The target is a sigma-70 family RNA polymerase sigma factor from Myroides, possibly just one domain of it. The site is mostly helical, with a row of charged side chains beside a stretch rich in aromatics and leucines. The binder is a 65-residue minibinder.

Target sequence: MNTAKDKWITTYYNLHWDVLYQYSYNILRDQTLASDVVQDVFISIWDNYDSLAIDNAKAYLITAVKNKSLYYLKKVPFNTIQLESVYHVLTEHELLTNEEESLFKEQLLQLIYNKAQEVLPKRCLEIFNLRFYSHQSYKEIASKLAISESTVENQISKALKTLKSTLPYSLDFYFLLFYLFPTSDYYQIVM

Starting binder: PSYELDIWKANLDDLKNDPKVRAEMIEYLGKEAFDEMMAEVDAAEGDLDRQSRIFYAFVRRKRAQ

Structure prediction before any mutation:
């Protein structure tokens, strides 16, 4: 009913806006995008109210806001995003469930992929993608492209430096890479 | 595959050759801790895995503070 829908939206928007905004801001670290996410969640509920069965409004809203925030992350231009959002997630234990963290990683991988497409020379990009997105060894890449392993190593180093150069702080970029790409058990524990 | 050495090789080169990267690390760790880290990294020359473990031990200590 329109009256029940209007009451539901008004009640829970007023009650939970600040908490929902904070969840989105913790992921996006952008005030405008975080506000847009919360608004989009309520618009979606408005549009689909009659088909939704919401038992716990707060839990539903938090989950919807986190998921929408994670989706927005891959669409934000790499050079304008504050890697502070990655740091916040890394230092805020239990902010995300395991499934949500997997989506967070997937979105960050897409951001790096898109930036690499923009800034890397063609040969460098090809080698970078084979290494980091197709998970090939230096030997496999060298064989596939008929080049030396030393050339593969040099091109990977060039790719990482070029991507780093699009960011204000090299330390943040290296920690982002350690978060996203498989490392030894030691590094996984300390990160 | 394991990517820590790819990342460390790129970082080590920057620490040696890029004054901006050195300044960032000094600001992050403090001069005394940075000098200690680099001394241990230099002593482990030729052993990239050991060098990377030294680096991240120092970074972890700072992040825990």
């Amino acid at each position: 009913m329109n009256t029940a829908k209007d009451k539901w939206i008004t009640t829970y928007y007023n009650l939970h806006w600040d908490v929902l905004y904070q969840y989105s801001y913790n992921i996006l670290r952008d005030q405008t995008l975080a506000s847009d996410v919360v608004q989009d969640v309520f618009i979606s509920i408005w549009d689909n109210y009659d088909s939704l069965a919401i038992d716990n409004a707060k839990a539903y809203l938090i989950t919807a806001v986190k998921n929408k925030s994670l989706y927005y992350l891959k669409k934000v231009p790499f050079n304008t995003i504050q890697l502070e959002s990655v740091y916040h997630v890394l230092t805020e234990h239990e902010l995300l469930t395991n499934e949500e963290e997997s989506l967070f990683k997937e979105q960050l991988l897409q951001l790096i992929y898109n930036k690499a497409q923009e800034v890397l020379p063609k040969r460098c990009l090809e080698i970078f993608n084979l290494r980091f997105y197709s998970h090939q060894s230096y030997k496999e890449i060298a064989s596939k492209l008929a080049i030396s392993e030393s050339t593969v190593e040099n091109q990977i180093s060039k790719a990482l430096k070029t991507l780093k150069s699009t960011l204000p702080y090299s330390l943040d970029f290296y920690f982002l890479l350690f978060y996203l790409f498989p490392t030894s058990d030691y590094y996984q524990i300390v990160m | 595959p394991s990517y820590e050495l790819d990342i460390w090789k790129a970082n080590l080169d920057d620490l040696k050759n890029d004054p901006k990267v050195r300044a960032e690390m000094i600001e992050y760790l403090g001069k005394e801790a940075f000098d200690e880290m680099m001394a241990e990294v230099d002593a482990a020359e030729g052993d990239l895995d050991r060098q990377s473990r030294i680096f991240y031990a120092f970074v972890r200590r700072k992040r825990a503070q």

Binder helix 1 runs past target R131, E153, K161 and K164 and lies against target Y174 and F178. Helix 2 meets the target around L171, and helix 4 around Y187. All structures and binding effects here are computed, not measured, and may be mistaken. Each candidate is made from the template, meaning the best design so far, and compared with it.

## Candidate 1: P1A/D6S/D14E

For the P1A/D6S/D14E variant, we'd expect binding to be much weaker than the template's. In the template, P1 rests on target H135, D6 pairs with target R131 and hydrogen bonds to Y138, and D14 engages target K164 and Y174. The variant can't be placed reliably, so its contacts are unknown. Losing the charge at position 6 is a plausible cause, but the replacements aren't tested separately.

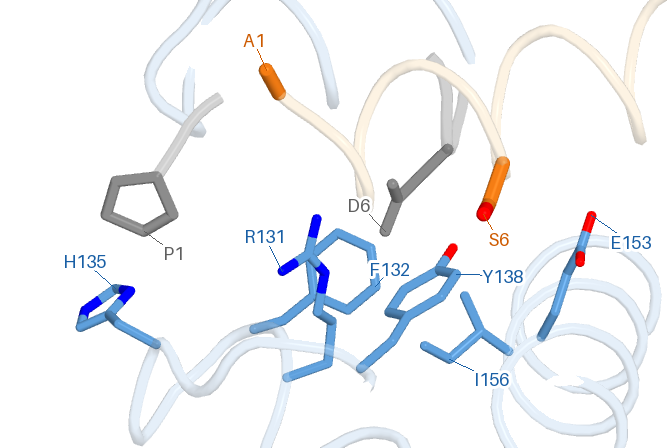
D6S and P1A laid onto the template's pose, with old side chains gray, new ones orange, and target residues including R131, H135 and Y138 blue. Dashes in these pictures mark polar contacts in a single prediction; only those that persist from model to model count as bonds in the text.

## Candidate 2: Y3M

The short version for Y3M: likely no real change in binding. Methionine keeps the tyrosine's packing against target R131 and F132, but gives up its hydrogen bonds and its contact with target F181 and P182. That suggests the remaining packing can suffice here. The template keeps Y3.

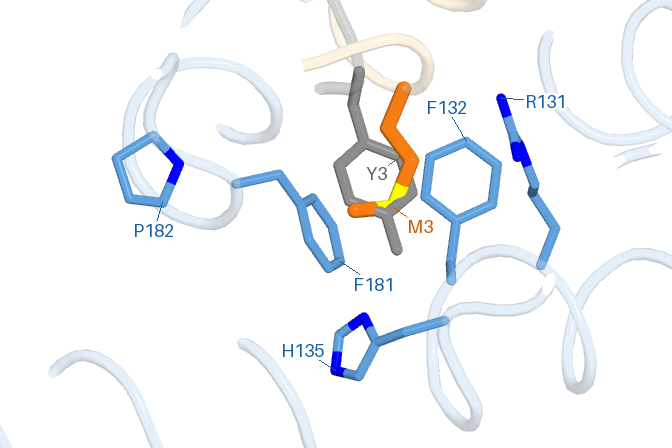
Y3M beside target R131, F132, H135, F181 and P182.

## Candidate 3: N11I

With the template as the baseline, N11I greatly raises predicted affinity for the target. Both side chains sit against target Y174, so the contacts alone don't explain the size of the gain. Presumably a hydrocarbon suits that aromatic ring better than an amide, which is costly to take out of water. N11I is carried forward.

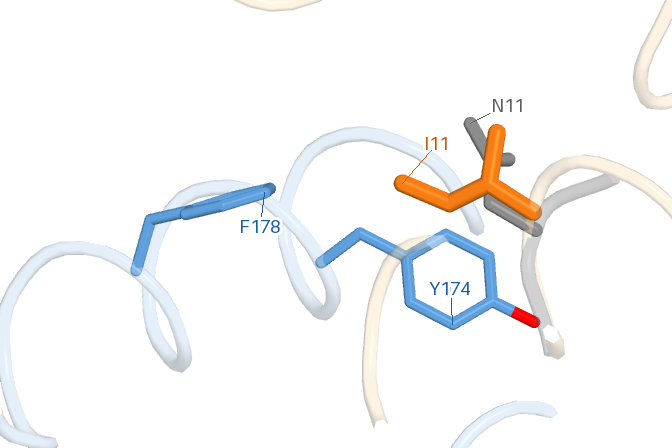
N11I with target Y174 and F178.

## Candidate 4: F55L

Introducing F55L into the binder lowers its predicted affinity. F55, on helix 4, lies against target F178, while leucine makes no lasting contact with the target. Binder W8 picks up contact with that ring, apparently without making up for the lost aromatic pairing. F55 stays.

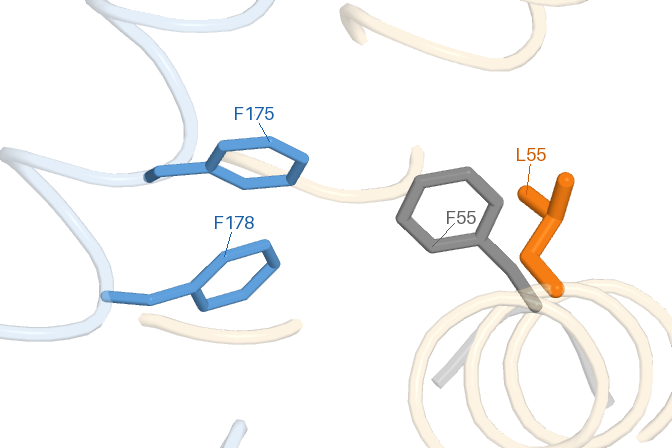
F55L near target F175 and F178.

## Candidate 5: Y3L/D14E/R53F

The binder is altered by Y3L/D14E/R53F, and its modelled grip on the target is much looser. L3 still touches target R131, F132 and F181 but lacks the tyrosine's hydrogen bonds. E14 keeps the salt bridge to target K164 and loses the hydrogen bond to Y174, while position 53 moves from target Y186 to V190. D14E has now appeared in two poor candidates, which is suspicious without being conclusive.

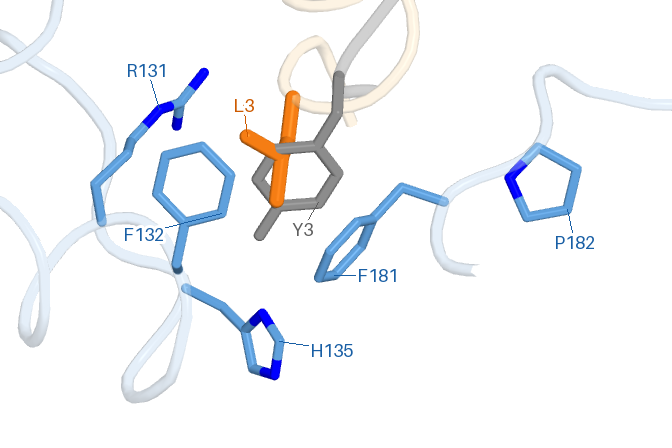
Y3L with target R131, F132, H135 and F181.

## Candidate 6: R53Q

Let's talk about R53Q. It isn't predicted to change binding appreciably. Glutamine leans on target Y186 just as arginine does, so the positive charge at this helix 4 position looks dispensable. The template is unchanged.

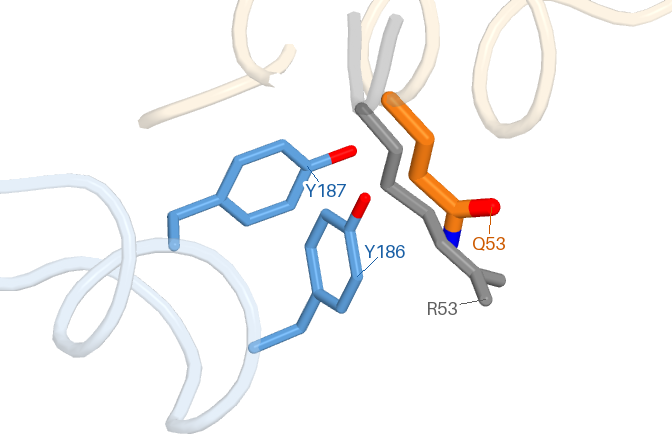
R53Q next to target Y186 and Y187.

## Candidate 7: D6G/A10M/D14Y

For D6G/A10M/D14Y, we'd expect far weaker binding than the template's. No trustworthy bound structure emerges, so we can only reason from the old contacts. The acids at binder positions 6 and 14, which pair with target R131 and K164, are gone. Methionine may also crowd the spot where A10 meets target L160 and Y174, and glycine tends to destabilize helices.

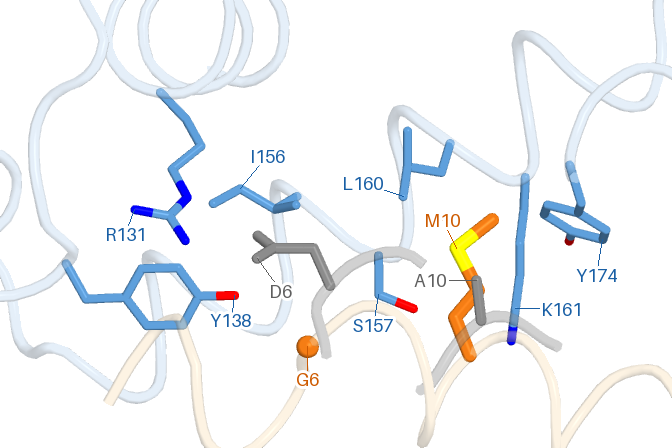
D6G and A10M laid onto the template's pose, with target R131, Y138, L160 and Y174.

## Candidate 8: A10G/R53L/R60Q

The short version for A10G/R53L/R60Q: worse predicted binding. G10 makes a backbone hydrogen bond to target Y174 but loses the alanine's packing against L160 and Y174. On helix 4, L53 reaches target V190 as well as Y186, and Q60 settles against target M191, which arginine only grazes. Since those two gain contact, the missing methyl group in helix 1 is a reasonable suspect, though it isn't isolated.

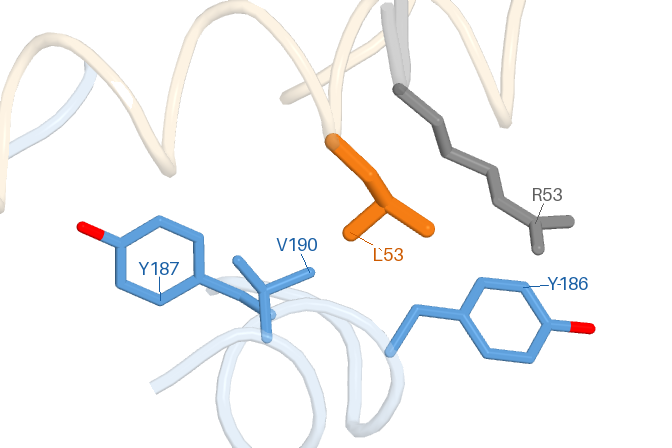
R53L with target Y186, Y187 and V190.

## Candidate 9: E24Y

Against the template, E24Y sharply lowers computed affinity. E24, on helix 2, hydrogen bonds to the backbone of target S170 and L171. Tyrosine still touches target L171 and finds a hydrogen bond to D172, but the backbone bonds disappear, as does the one from binder K20 to target P168. A carboxylate suits the free NH groups at the start of a helix, and that is probably what tyrosine can't imitate.

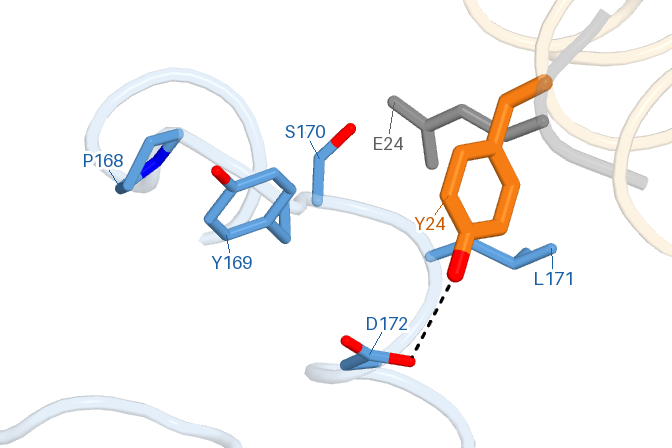
E24Y beside target P168, Y169, S170, L171 and D172.

## Candidate 10: D6E/I11L/D49E

Introducing D6E/I11L/D49E raises the binder's predicted affinity. E6 preserves the salt bridge to target R131 and the hydrogen bond to Y138, though it no longer touches F132 or I156. L11 stays on target Y174, and position 49 has no stable target contact before or after. Nearby, binder P1 and E4 gain hydrogen bonds to target R131 and T183, respectively, while some other bonds are lost. No single replacement can take the credit, and all three enter the template.

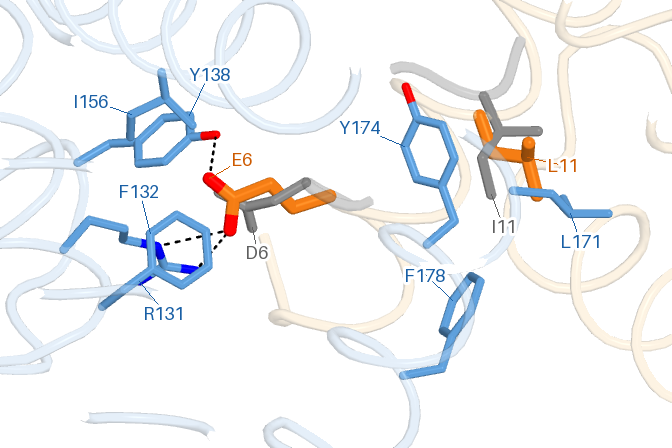
D6E and I11L with target R131, Y138, Y174 and F178.

## Candidate 11: Y3V/A10Y/E24Y

The binder is altered by Y3V/A10Y/E24Y, which is predicted to loosen its grip greatly. The complex is too uncertain to read contacts from. E24Y is damaging alone on the previous template, so it may be enough here. Valine also has less reach toward target R131 and F132, and a tyrosine may not fit where A10 meets target Y174.

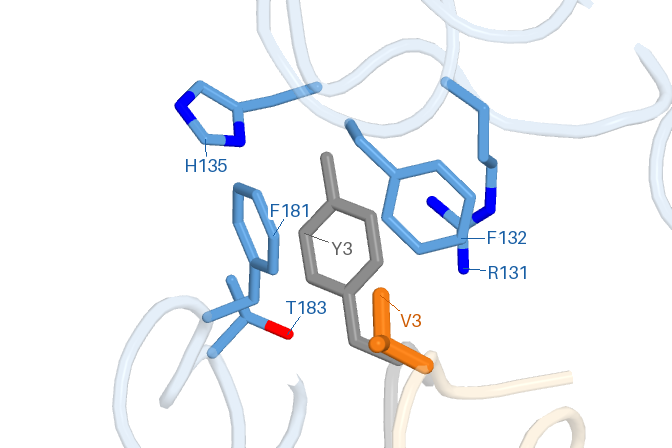
Y3V near target R131, F132, H135 and F181.

## Candidate 12: W8F

Let's talk about W8F. Binding is expected to stay about the same. The tryptophan on helix 1 only brushes target F178, whereas phenylalanine packs against it. Meanwhile, binder K20 and E24 lose hydrogen bonds to target S170 and Y169. These shifts may cancel or simply be minor, and W8 stays.

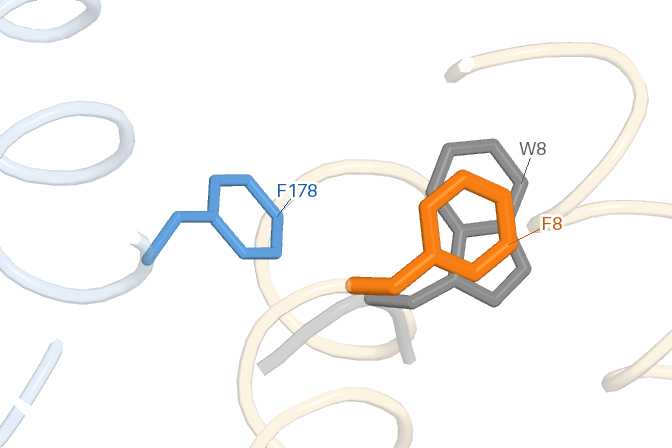
W8F beside target F178.

## Candidate 13: R53L

For the R53L variant, we'd expect binding on par with the template's. Leucine drops the arginine's contact with target Y187, while other helix 4 residues gain contacts with target V190 and M191. Together with R53Q, this suggests a tolerant position, and it points to A10G or R60Q as the trouble in candidate 8, although the template differs. R53 is retained.

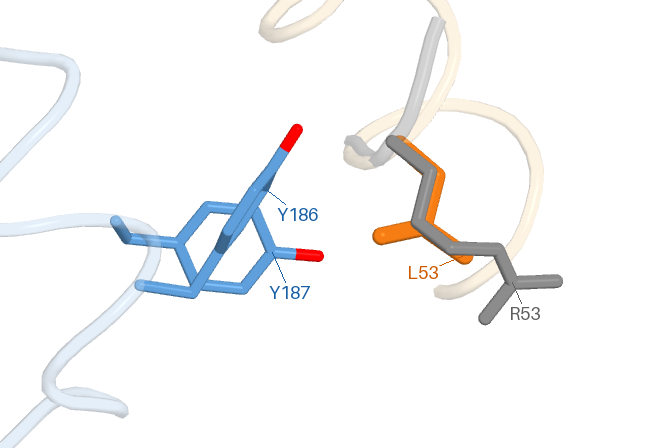
R53L near target Y186 and Y187.

## Candidate 14: E49Y

The short version for E49Y: no change in binding is expected. Neither side chain holds a contact with the target from this helix 4 position, which may be why trading an acid for an aromatic matters so little. The template keeps E49.

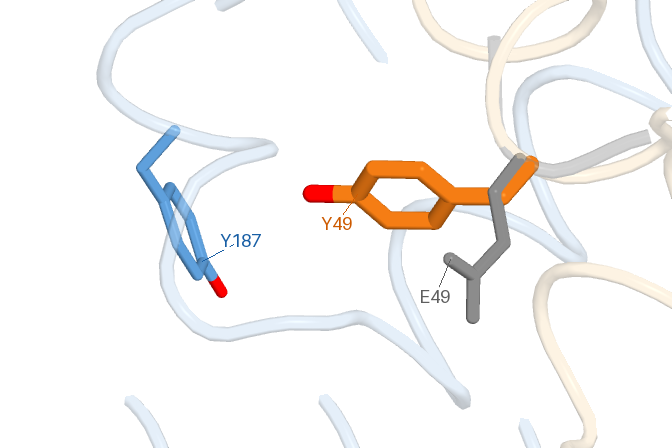
E49Y with target Y187.

## Candidate 15: S52E

With the template as the reference, S52E keeps predicted affinity near baseline. Serine has no persistent target contact in this template, and glutamate only skims target F178. There seems to be little to lose, and the new charge finds no partner. The replacement isn't adopted.

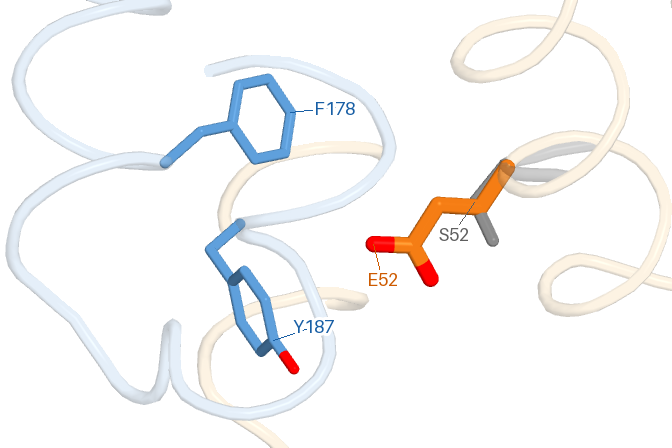
S52E near target F178 and Y187.

## Candidate 16: R63Y

Introducing R63Y leaves the binder's computed affinity about where it is. Near the end of helix 4, a salt bridge to target E84 gives way to packing against target Y87. Either the trade is even or neither contact contributes much. R63 stays.

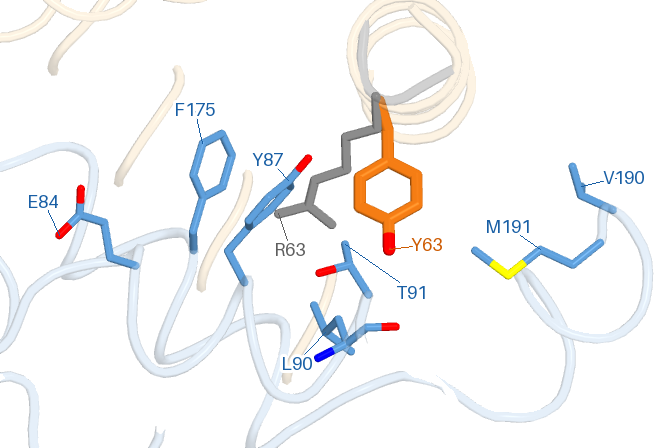
R63Y with target E84, Y87, F175 and V190.

## Candidate 17: Y3A/I7L/K20E

The binder is altered by Y3A/I7L/K20E, and its predicted grip loosens a great deal. A3 hardly reaches target R131 and F132, and E20 loses the lysine's hydrogen bonds to target P168 and S170. L7 keeps contact with target L177 and F178 and adds L160. The losses at positions 3 and 20 are the more obvious explanation, but the three effects can't be separated.

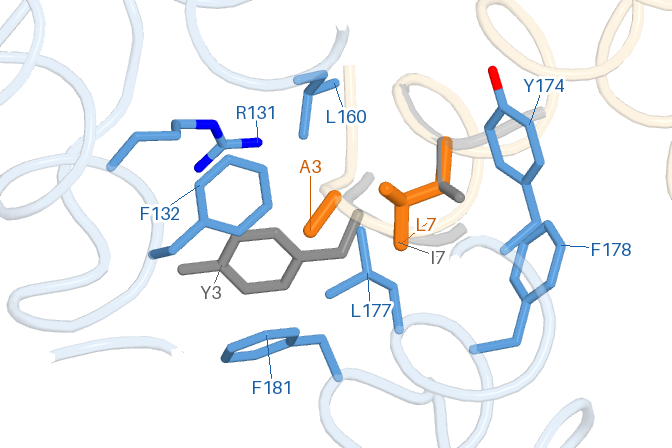
I7L and Y3A with target R131, F132, L160, L177 and F178.

## Candidate 18: R63L

Let's talk about R63L. It makes no clear difference to modelled binding. Leucine gives up the salt bridge to target E84 and rests against V190 instead. As with tyrosine, that ion pair appears replaceable, and the template is unchanged.

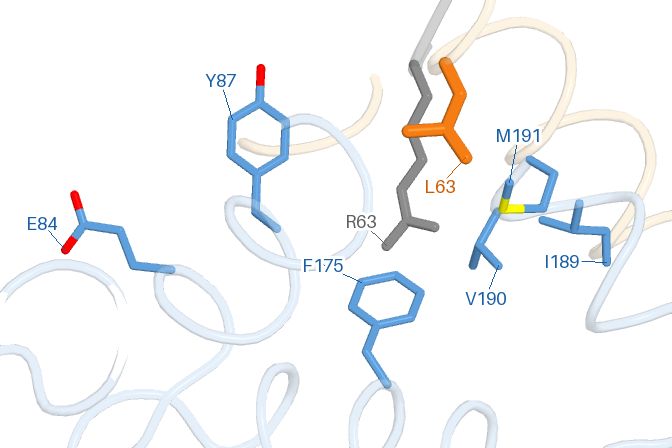
R63L with target E84, Y87, V190 and M191.

## What this target wants

The best design is candidate 10, which carries D6E/N11L/D49E relative to the start and is predicted to bind far better than the starting binder.

Final binder: PSYELEIWKALLDDLKNDPKVRAEMIEYLGKEAFDEMMAEVDAAEGDLERQSRIFYAFVRRKRAQ

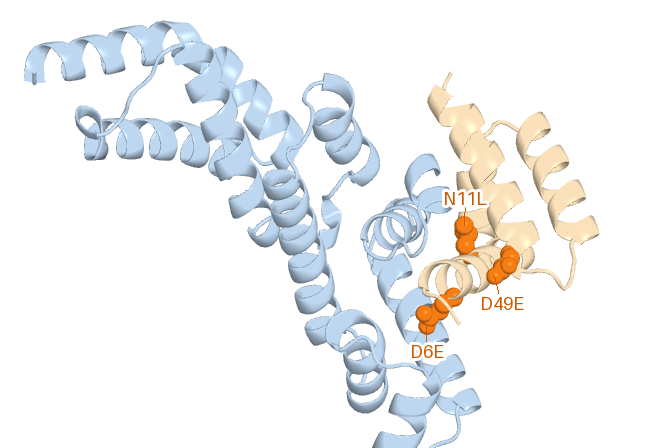
The whole final complex, with the target pale blue, the binder pale orange, and D6E, N11L and D49E as orange spheres.

The predictions favor a helix 1 that meets the target's aromatic stretch with hydrophobic side chains. The clearest lesson is an aliphatic residue at binder position 11, against target Y174: isoleucine gives a large gain alone, and leucine appears in the best design. Around it, they favor acids at binder 6 and 14, facing target R131 and K164, and alanine at 10. Either acid serves at 6, while aspartate is the safer choice at 14. Position 3 accepts tyrosine or methionine against target R131 and F132. The case against small residues at 3, and the preferences at 6, 10 and 14, rest only on combined replacements.

Beyond helix 1, single replacements support glutamate at binder 24, bonding to the backbone of target S170 and L171, and phenylalanine at 55, against target F178. Binder positions 8, 49, 52, 53 and 63 tolerate the single replacements tried, without gain. The predictions argue against tyrosine at 24 and leucine at 55 and, more tentatively, against removing the acids at 6 and 14, putting glycine or a bulky residue at 10, or reversing the charge at 20.